Reshaping an antibody against a Serratia helix-turn-helix protein

The target is a helix-turn-helix domain-containing protein from Serratia, or possibly one domain of it: MNTFRCCINQLAKERGITIKQIAQRIGVSRSTAVRMMNSDALSQSGRQMFAIAVGVTLKDINEICRMIDEMEGDFKKGDNHGH

The starting binder is an antibody Fv: VH: QVQLQQSGAELVKPGASVKLSCKASGYTYTYYYFYWVKQRPGQGLEWIGEIFHLSEKTNFNEKFKSKATLTVDKSSSTAYMQLSSLTSEDSAVYYCTRRLQDGYWGQGTLVTVSA VL: DIQMTQSPASLSVSVGETVTITCRASENIDDNLAWYQQKQGKSPQLLVYAADNLEDGVPSRFSGSGSGTQYSLKINSLQSEDFGSYYCQHYGLTTSTFGGGTKLEIK

The predicted pose of the binder on its target:
């Protein structure tokens, strides 16, 4: 699961912004924006472009992604037990 | 289901302040916006401002910067708007909303400023 | 500040007619425009976002169009439940402006 894509999709939904509009704001095609959102190798500058496009800071993106990862980590820890 | 439940009607005197609340329920996360909208009787909609639940960062319509103060209580998922120095021009229904989702508008709070 | 000029302010029409409501922005708003319907005593309801994206559950007789500074909401074959007030809204990343509204009345 790609946490960054999940974060951007949720923020876009809250703001009434389409992926087409995000792509326009970044200066790429819609398909290129989708590939960037799915990439495990997206640079910090690439992540910053998306943050600007949806109207938040890179700090906000990183905090949201951390919160999503912690929720998943907590579920997996709770799966530990025996036998 | 996501719901926004607003506080009850207010009858207040000129010069007083009032604090309106908007409680969000049915969410699994805490990174969303609360938007506030004013509607005077028989008039159109006016955007007041917004607050980002996570960072508590605000943006305002310039007209309302000195009138409204926006806050959130993260633990209760409740947004607040305080209106200060009330005049008859502040008599209106005030809505909270998360914009662009069905069922994400509160029911509105009527504020009546009367001597 | 972006100004939104909505017209007409009111319109008296019959069921079955086609209605067009327009909004003009003081500058390019890049399709960041929504349309709302508000029935008396109720909260507004979203019809269209991003200029031409119909919200789920909204009847297909509603459509949005336009770009740049000129936007329209069209209601084909008006139904009795469509009477009420309509608002356009520009929504930017840090500010928002509603149009003045259009009251749609039964003739």

The site spans a helix carrying Gln10, Leu11, Lys13, Glu14 and Arg15, the turn at Gly16, the nearby Gln21 and Arg25, and a stretch including Val56, Asp60, Glu63 and Ile64. Antibody residues are marked HC or LC, for heavy or light chain, and numbered sequentially along each; unmarked residues are the target's.

All structures here, and all effects on binding, are computed rather than measured. Each mutant is built on the incumbent, the best design so far, and compared with it.

We begin with HC Glu50→Ala and LC Tyr91→His, which are predicted to weaken binding greatly. HC Glu50 forms a salt bridge with Arg15, and LC Tyr91 lies against Gly16, hydrogen bonding to its backbone. Alanine has no charge and histidine less reach, so either loss could explain why the mutant finds no reliable placement.

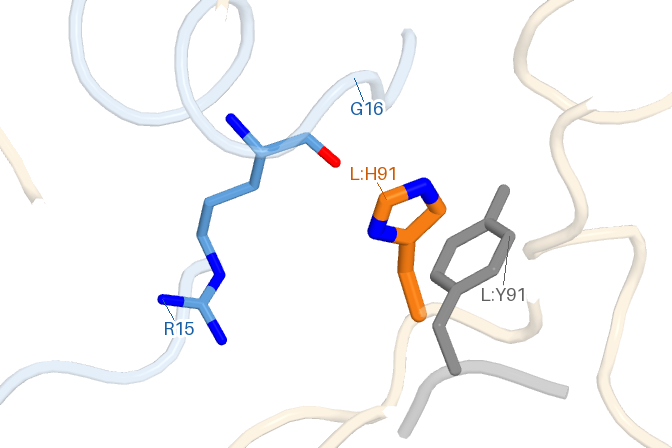
LC Tyr91→His beside Arg15 and Gly16, with the old side chain gray, the new one orange and target residues blue. In every panel, a dashed line is a polar contact in that particular model; the description keeps to bonds found in a majority of the models.

With HC Tyr33→Phe, HC Leu54→Tyr and LC Asn32→Ala, predicted binding is essentially unchanged. HC Phe33 adds Glu14 to its contact with Arg15, and HC Tyr54 gains a hydrogen bond to Glu63, but LC Ala32 gives up hydrogen bonds to Gln21 and Arg25. Gains and losses may cancel, and the incumbent stays.

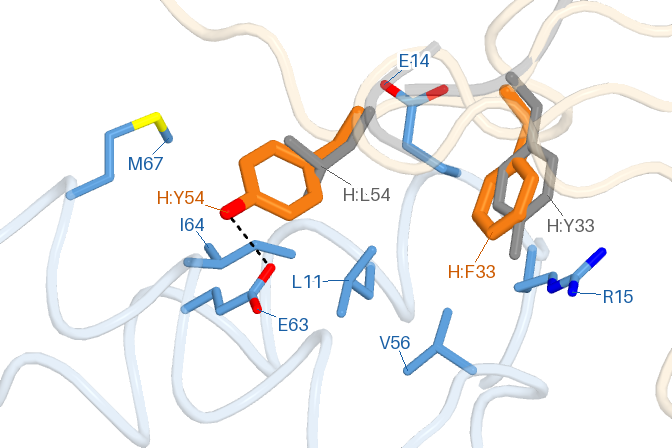
HC Leu54→Tyr and HC Tyr33→Phe with Glu14, Arg15, Glu63 and Ile64.

HC Leu54→Arg, HC Gln101→Trp and LC Ala50→Leu are computed to be highly unfavorable. The original residues rest, respectively, on Glu63 and Ile64, on Lys13, and lightly near Gly16. All the replacements are larger, so crowding is plausible, but the modelled complex is too uncertain to show it.

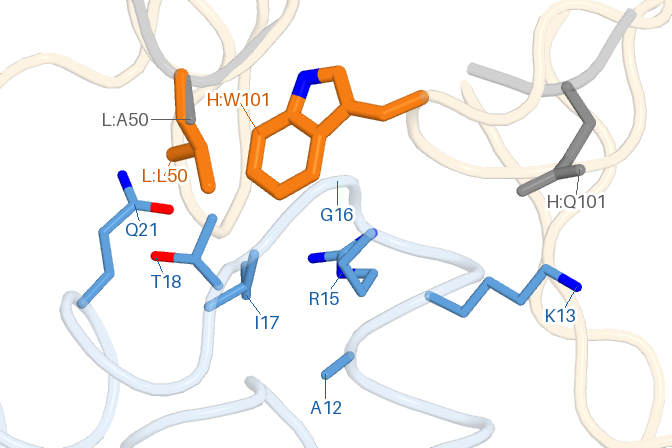
HC Gln101→Trp and LC Ala50→Leu, laid onto the earlier pose, near Lys13, Gly16 and Gln21.

Under HC Tyr29→Ser, HC Tyr35→Trp and LC Leu93→Asp, the modelled interaction gets weaker. HC Ser29 loses the hydrogen bond to Gln10, and HC Trp35 makes no lasting contact. LC Asp93 only grazes Arg15, where leucine made a backbone hydrogen bond while also touching Gly55. New contacts at Lys13 and Glu14 apparently cannot compensate, especially as the HC Glu50 salt bridge goes too.

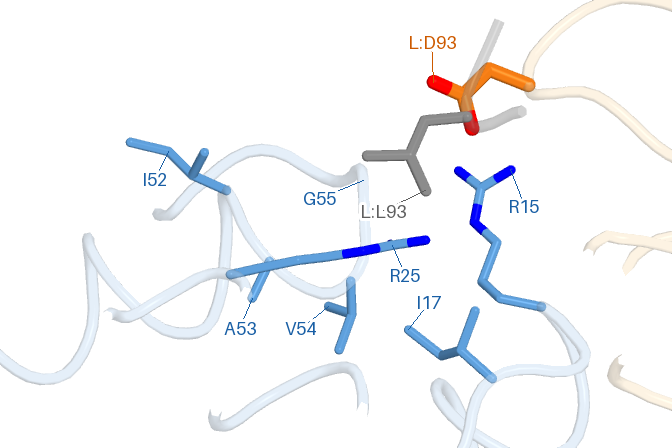
LC Leu93→Asp near Arg15, Val54 and Gly55.

Combining HC Tyr31→Lys, HC Arg98→Ser and LC Leu93→Ile is predicted to be very harmful, and no dependable complex emerges. The mutant trades the ring lying on Gln10 and Ile64 for a charge, removes the salt-bridge partner of Glu14, and alters the residue beside Arg15 and Gly55. Their separate costs are unknown.

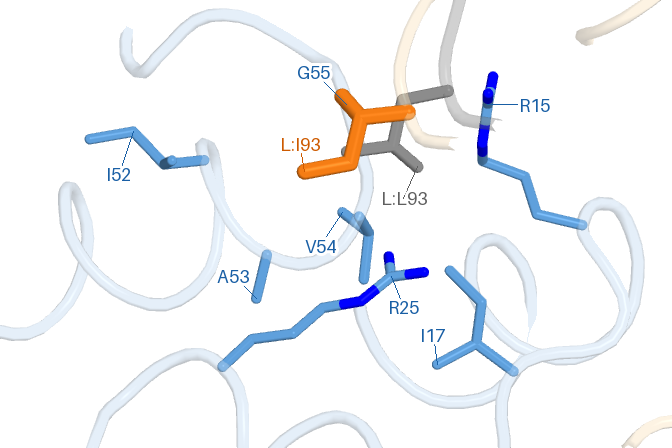
LC Leu93→Ile near Arg15, Val54 and Gly55.

For HC Tyr33→Leu with HC Arg99→Asp, predicted binding is sharply reduced. The ring against Arg15 is gone, and an acid replaces an arginine that brushed Glu14 and Arg15. Repulsion from Glu14 may contribute, though the mutant's placement is unresolved.

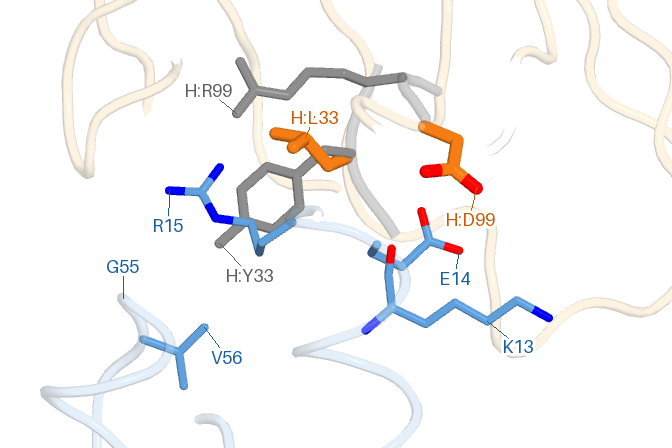
HC Arg99→Asp and HC Tyr33→Leu, laid onto the earlier pose, near Glu14 and Arg15.

HC Tyr33→Trp, HC Arg99→Asn and HC Leu100→Arg are predicted to strengthen binding. Where tyrosine lay on Arg15 alone, the broader indole also covers Leu11, Glu14 and Val56. HC Asn99 hydrogen bonds to Glu14, and HC Arg100 swaps packing against Gly16 for a hydrogen bond to the Arg15 backbone. Nonpolar coverage and polar pairing probably both help, and all three substitutions enter the incumbent.

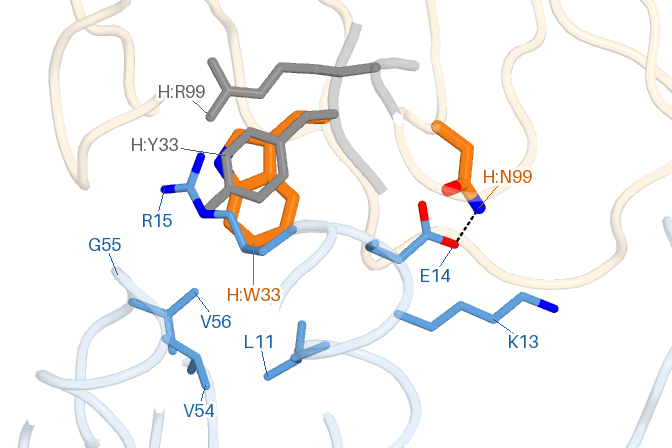
HC Tyr33→Trp and HC Arg99→Asn with Leu11, Glu14, Arg15 and Val56.

The modelled interaction gets far weaker with HC Tyr27→Phe, HC Tyr31→Lys and HC Tyr35→Leu. HC Tyr27 has no regular target contact, but HC Tyr31 now covers Gln10, Ile64 and Met67, and HC Tyr35 hydrogen bonds to Arg15. Lysine suits that largely nonpolar patch poorly, and leucine lacks the hydroxyl, which may be why docking becomes unreliable.

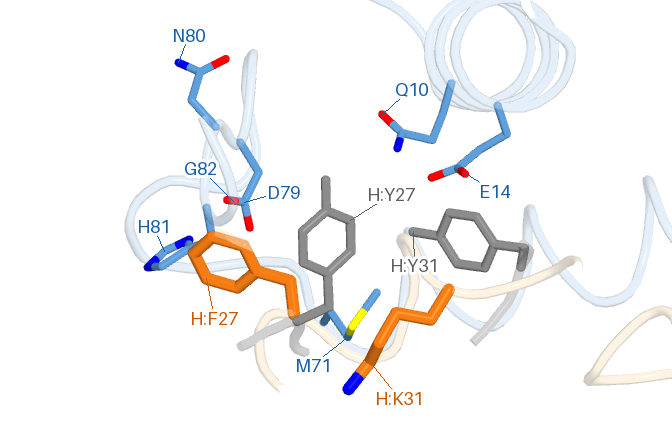
HC Tyr31→Lys and HC Tyr27→Phe, laid onto the earlier pose, near Gln10, Glu14 and Met71.

Next, HC Arg98→Asn and HC Asn99→Glu are computed to be strongly unfavorable. Both original residues engage Glu14, by a salt bridge and a hydrogen bond respectively. The mutant has no settled binding mode, perhaps because it offers that carboxylate a negative neighbor while removing a positive one.

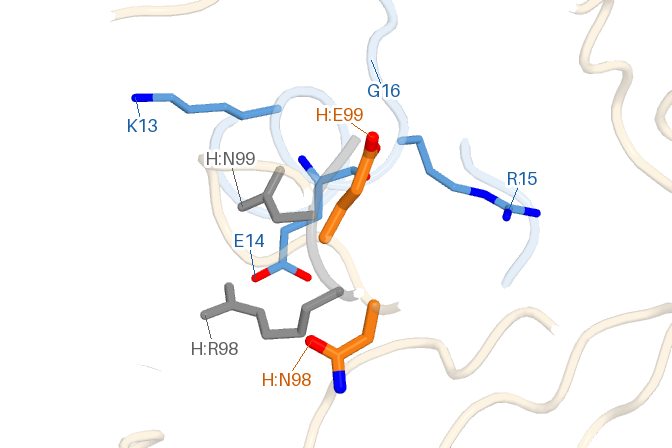
HC Asn99→Glu and HC Arg98→Asn near Glu14 and Arg15.

Predicted binding drops steeply with HC Trp33→Glu, HC Arg98→Phe and HC Asn99→Tyr. An acid replaces the indole spanning Leu11 to Val56, and rings replace the charged and amide partners of Glu14. The chemistry looks mismatched on both fronts, although the model gives no trustworthy new contacts.

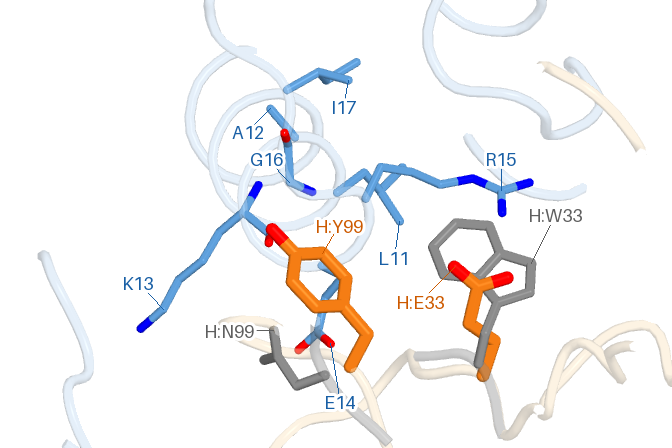
HC Trp33→Glu and HC Asn99→Tyr, laid onto the earlier pose, near Leu11, Glu14 and Arg15.

HC Tyr32→Phe with HC Gln101→Lys is predicted to be helpful. The ring stays against Glu14 without its hydroxyl, while HC Lys101 keeps the contact with Lys13 and adds a hydrogen bond between their backbones. HC Tyr35, HC Asn99 and HC Arg100 gain backbone-mediated hydrogen bonds with Glu14. This suggests a better-seated loop more than an effect of charge, and both substitutions are kept.

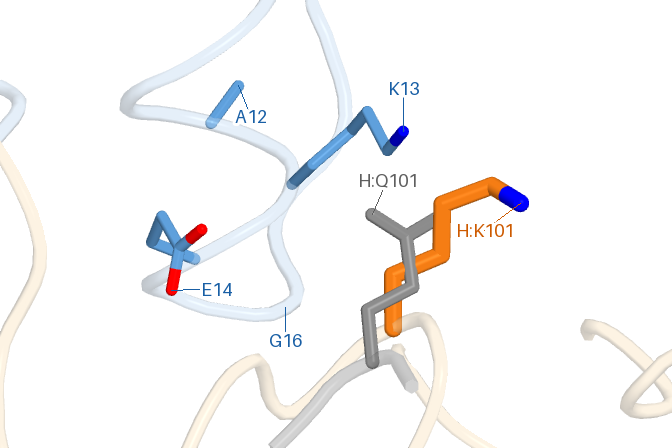
HC Gln101→Lys beside Lys13 and Glu14.

HC Tyr29→Pro, HC Tyr31→Phe and HC Lys57→Tyr are predicted to weaken binding severely. HC Pro29 cannot supply the tyrosine's hydrogen bonds to Gln10 and Glu14. HC Phe31 keeps most of its packing, and HC Tyr57 newly reaches Gly55, Val56 and Thr57. Yet the recently gained bonds with Glu14 vanish, so the added surface seems a poor exchange.

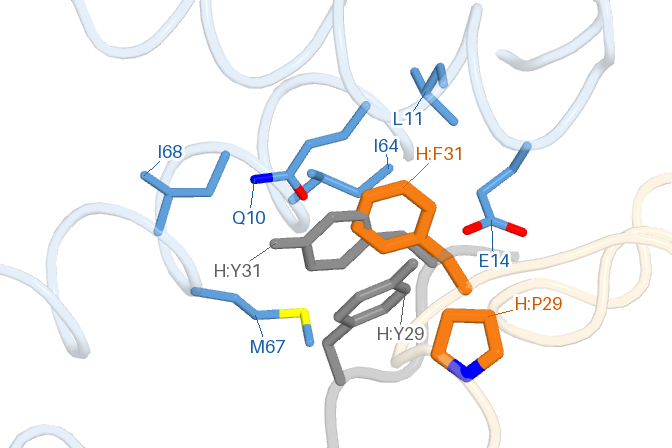
HC Tyr31→Phe and HC Tyr29→Pro with Gln10, Leu11, Glu14 and Ile64.

With HC Tyr31→Gln, HC Trp33→Gln and HC Asn99→His, predicted binding is greatly reduced. Flexible amides replace the rings covering Leu11, Val56 and Ile64, and the residue against Glu14 grows. Lost hydrophobic packing is a likely cause, but no credible arrangement remains to inspect.

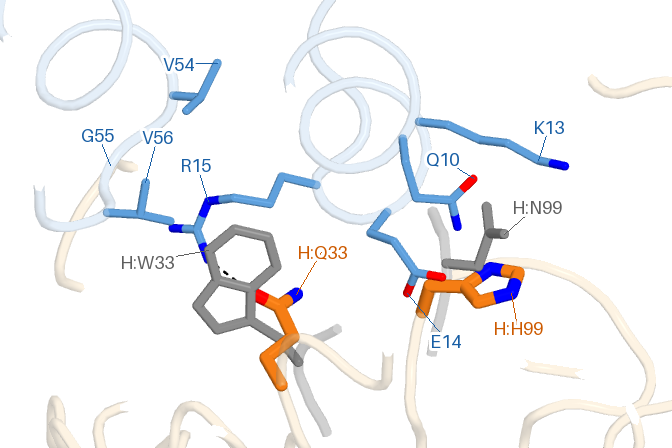
HC Trp33→Gln and HC Asn99→His near Glu14, Arg15 and Val56.

HC Thr30→Arg, HC Phe52→Pro and LC Asp31→Asn are computed to be very unfavorable. HC Arg30 still just skims Met67, and LC Asn31 retains the backbone hydrogen bond to Gln21. HC Pro52, however, abandons Leu11, Val56 and Asp60, and neighboring HC Leu54 loses Glu63 and Ile64. That points to the proline, without isolating it.

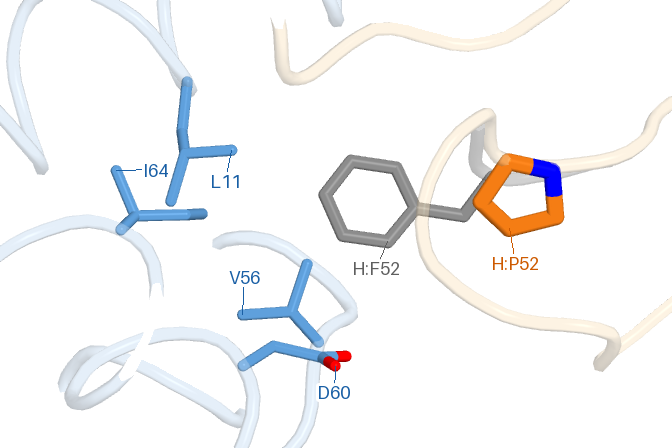
HC Phe52→Pro near Leu11, Val56, Asp60 and Ile64.

For LC Asn32→Gly, LC Leu33→Val and LC Glu55→Ala, the modelled interaction gets stronger. LC Gly32 surrenders hydrogen bonds to Gln21 and Arg25, and the other two positions have no persistent target contact before or after. The contacts do not explain the gain. All three substitutions are carried forward.

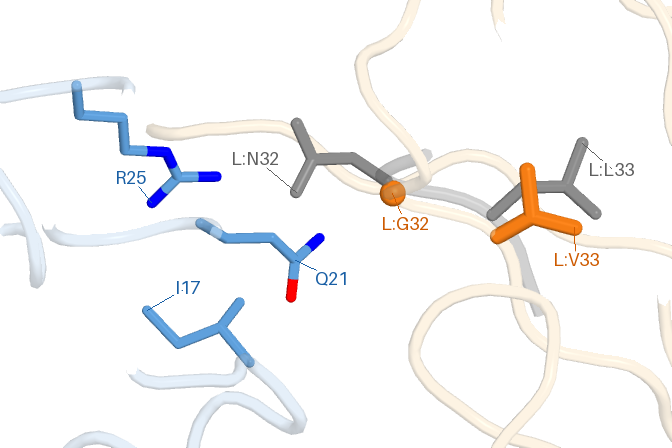
LC Asn32→Gly and LC Leu33→Val near Gln21 and Arg25.

HC Tyr29→His with HC Ser55→Glu is predicted to be very harmful. HC His29 touches Glu14 but loses the hydrogen bonds to it and to Gln10. HC Glu55 puts a negative charge close to Asp60, which serine only brushed. Lost bonding and repulsion may both matter.

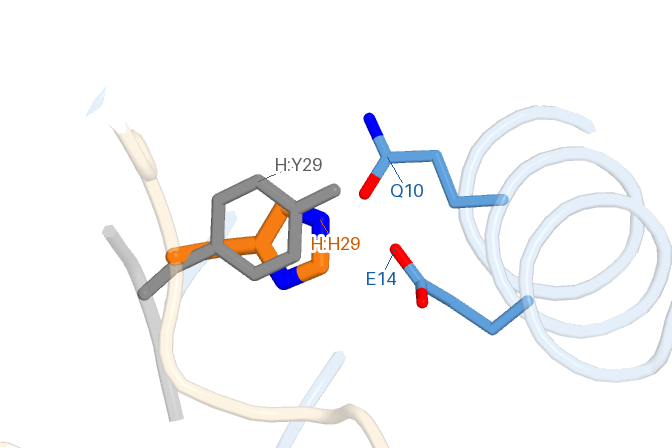
HC Tyr29→His beside Gln10 and Glu14.

The best design therefore carries HC Phe32, HC Trp33, HC Asn99, HC Arg100 and HC Lys101, with LC Gly32, LC Val33 and LC Ala55. Its interface is confidently modelled, and its predicted binding is much improved over the start.

Here is its sequence: VH: QVQLQQSGAELVKPGASVKLSCKASGYTYTYFWFYWVKQRPGQGLEWIGEIFHLSEKTNFNEKFKSKATLTVDKSSSTAYMQLSSLTSEDSAVYYCTRNRKDGYWGQGTLVTVSA VL: DIQMTQSPASLSVSVGETVTITCRASENIDDGVAWYQQKQGKSPQLLVYAADNLADGVPSRFSGSGSGTQYSLKINSLQSEDFGSYYCQHYGLTTSTFGGGTKLEIK

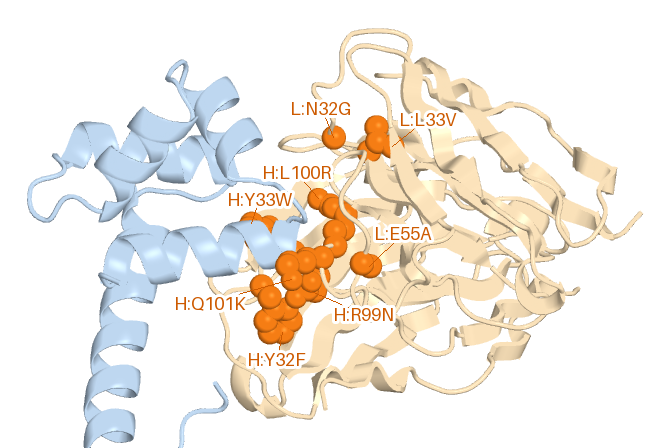
The final complex, with the target pale blue, the binder pale orange and side chains that differ from the start as orange spheres.

So what does this target want? Because substitutions came in groups, the lessons for single positions are inferences. The predictions favor opposite charges facing Glu14 and Arg15, supplied by HC Arg98 and HC Glu50. Around these they favor rings: tryptophan at HC 33 across Leu11 and Val56, phenylalanine at HC 52 beside it, and tyrosine at HC 31 over Ile64.

They also favor hydrogen-bonding tyrosines at HC 29, HC 35 and LC 91, a small neutral amide at HC 99, and a loop in which HC Arg100 and HC Lys101 meet the backbone of Lys13 through Arg15. Hydrogen bonds from LC 32 appear dispensable. The predictions argue against acids near Glu14 or Asp60, proline at HC 29 or HC 52, and exchanging the central rings for flexible or charged side chains.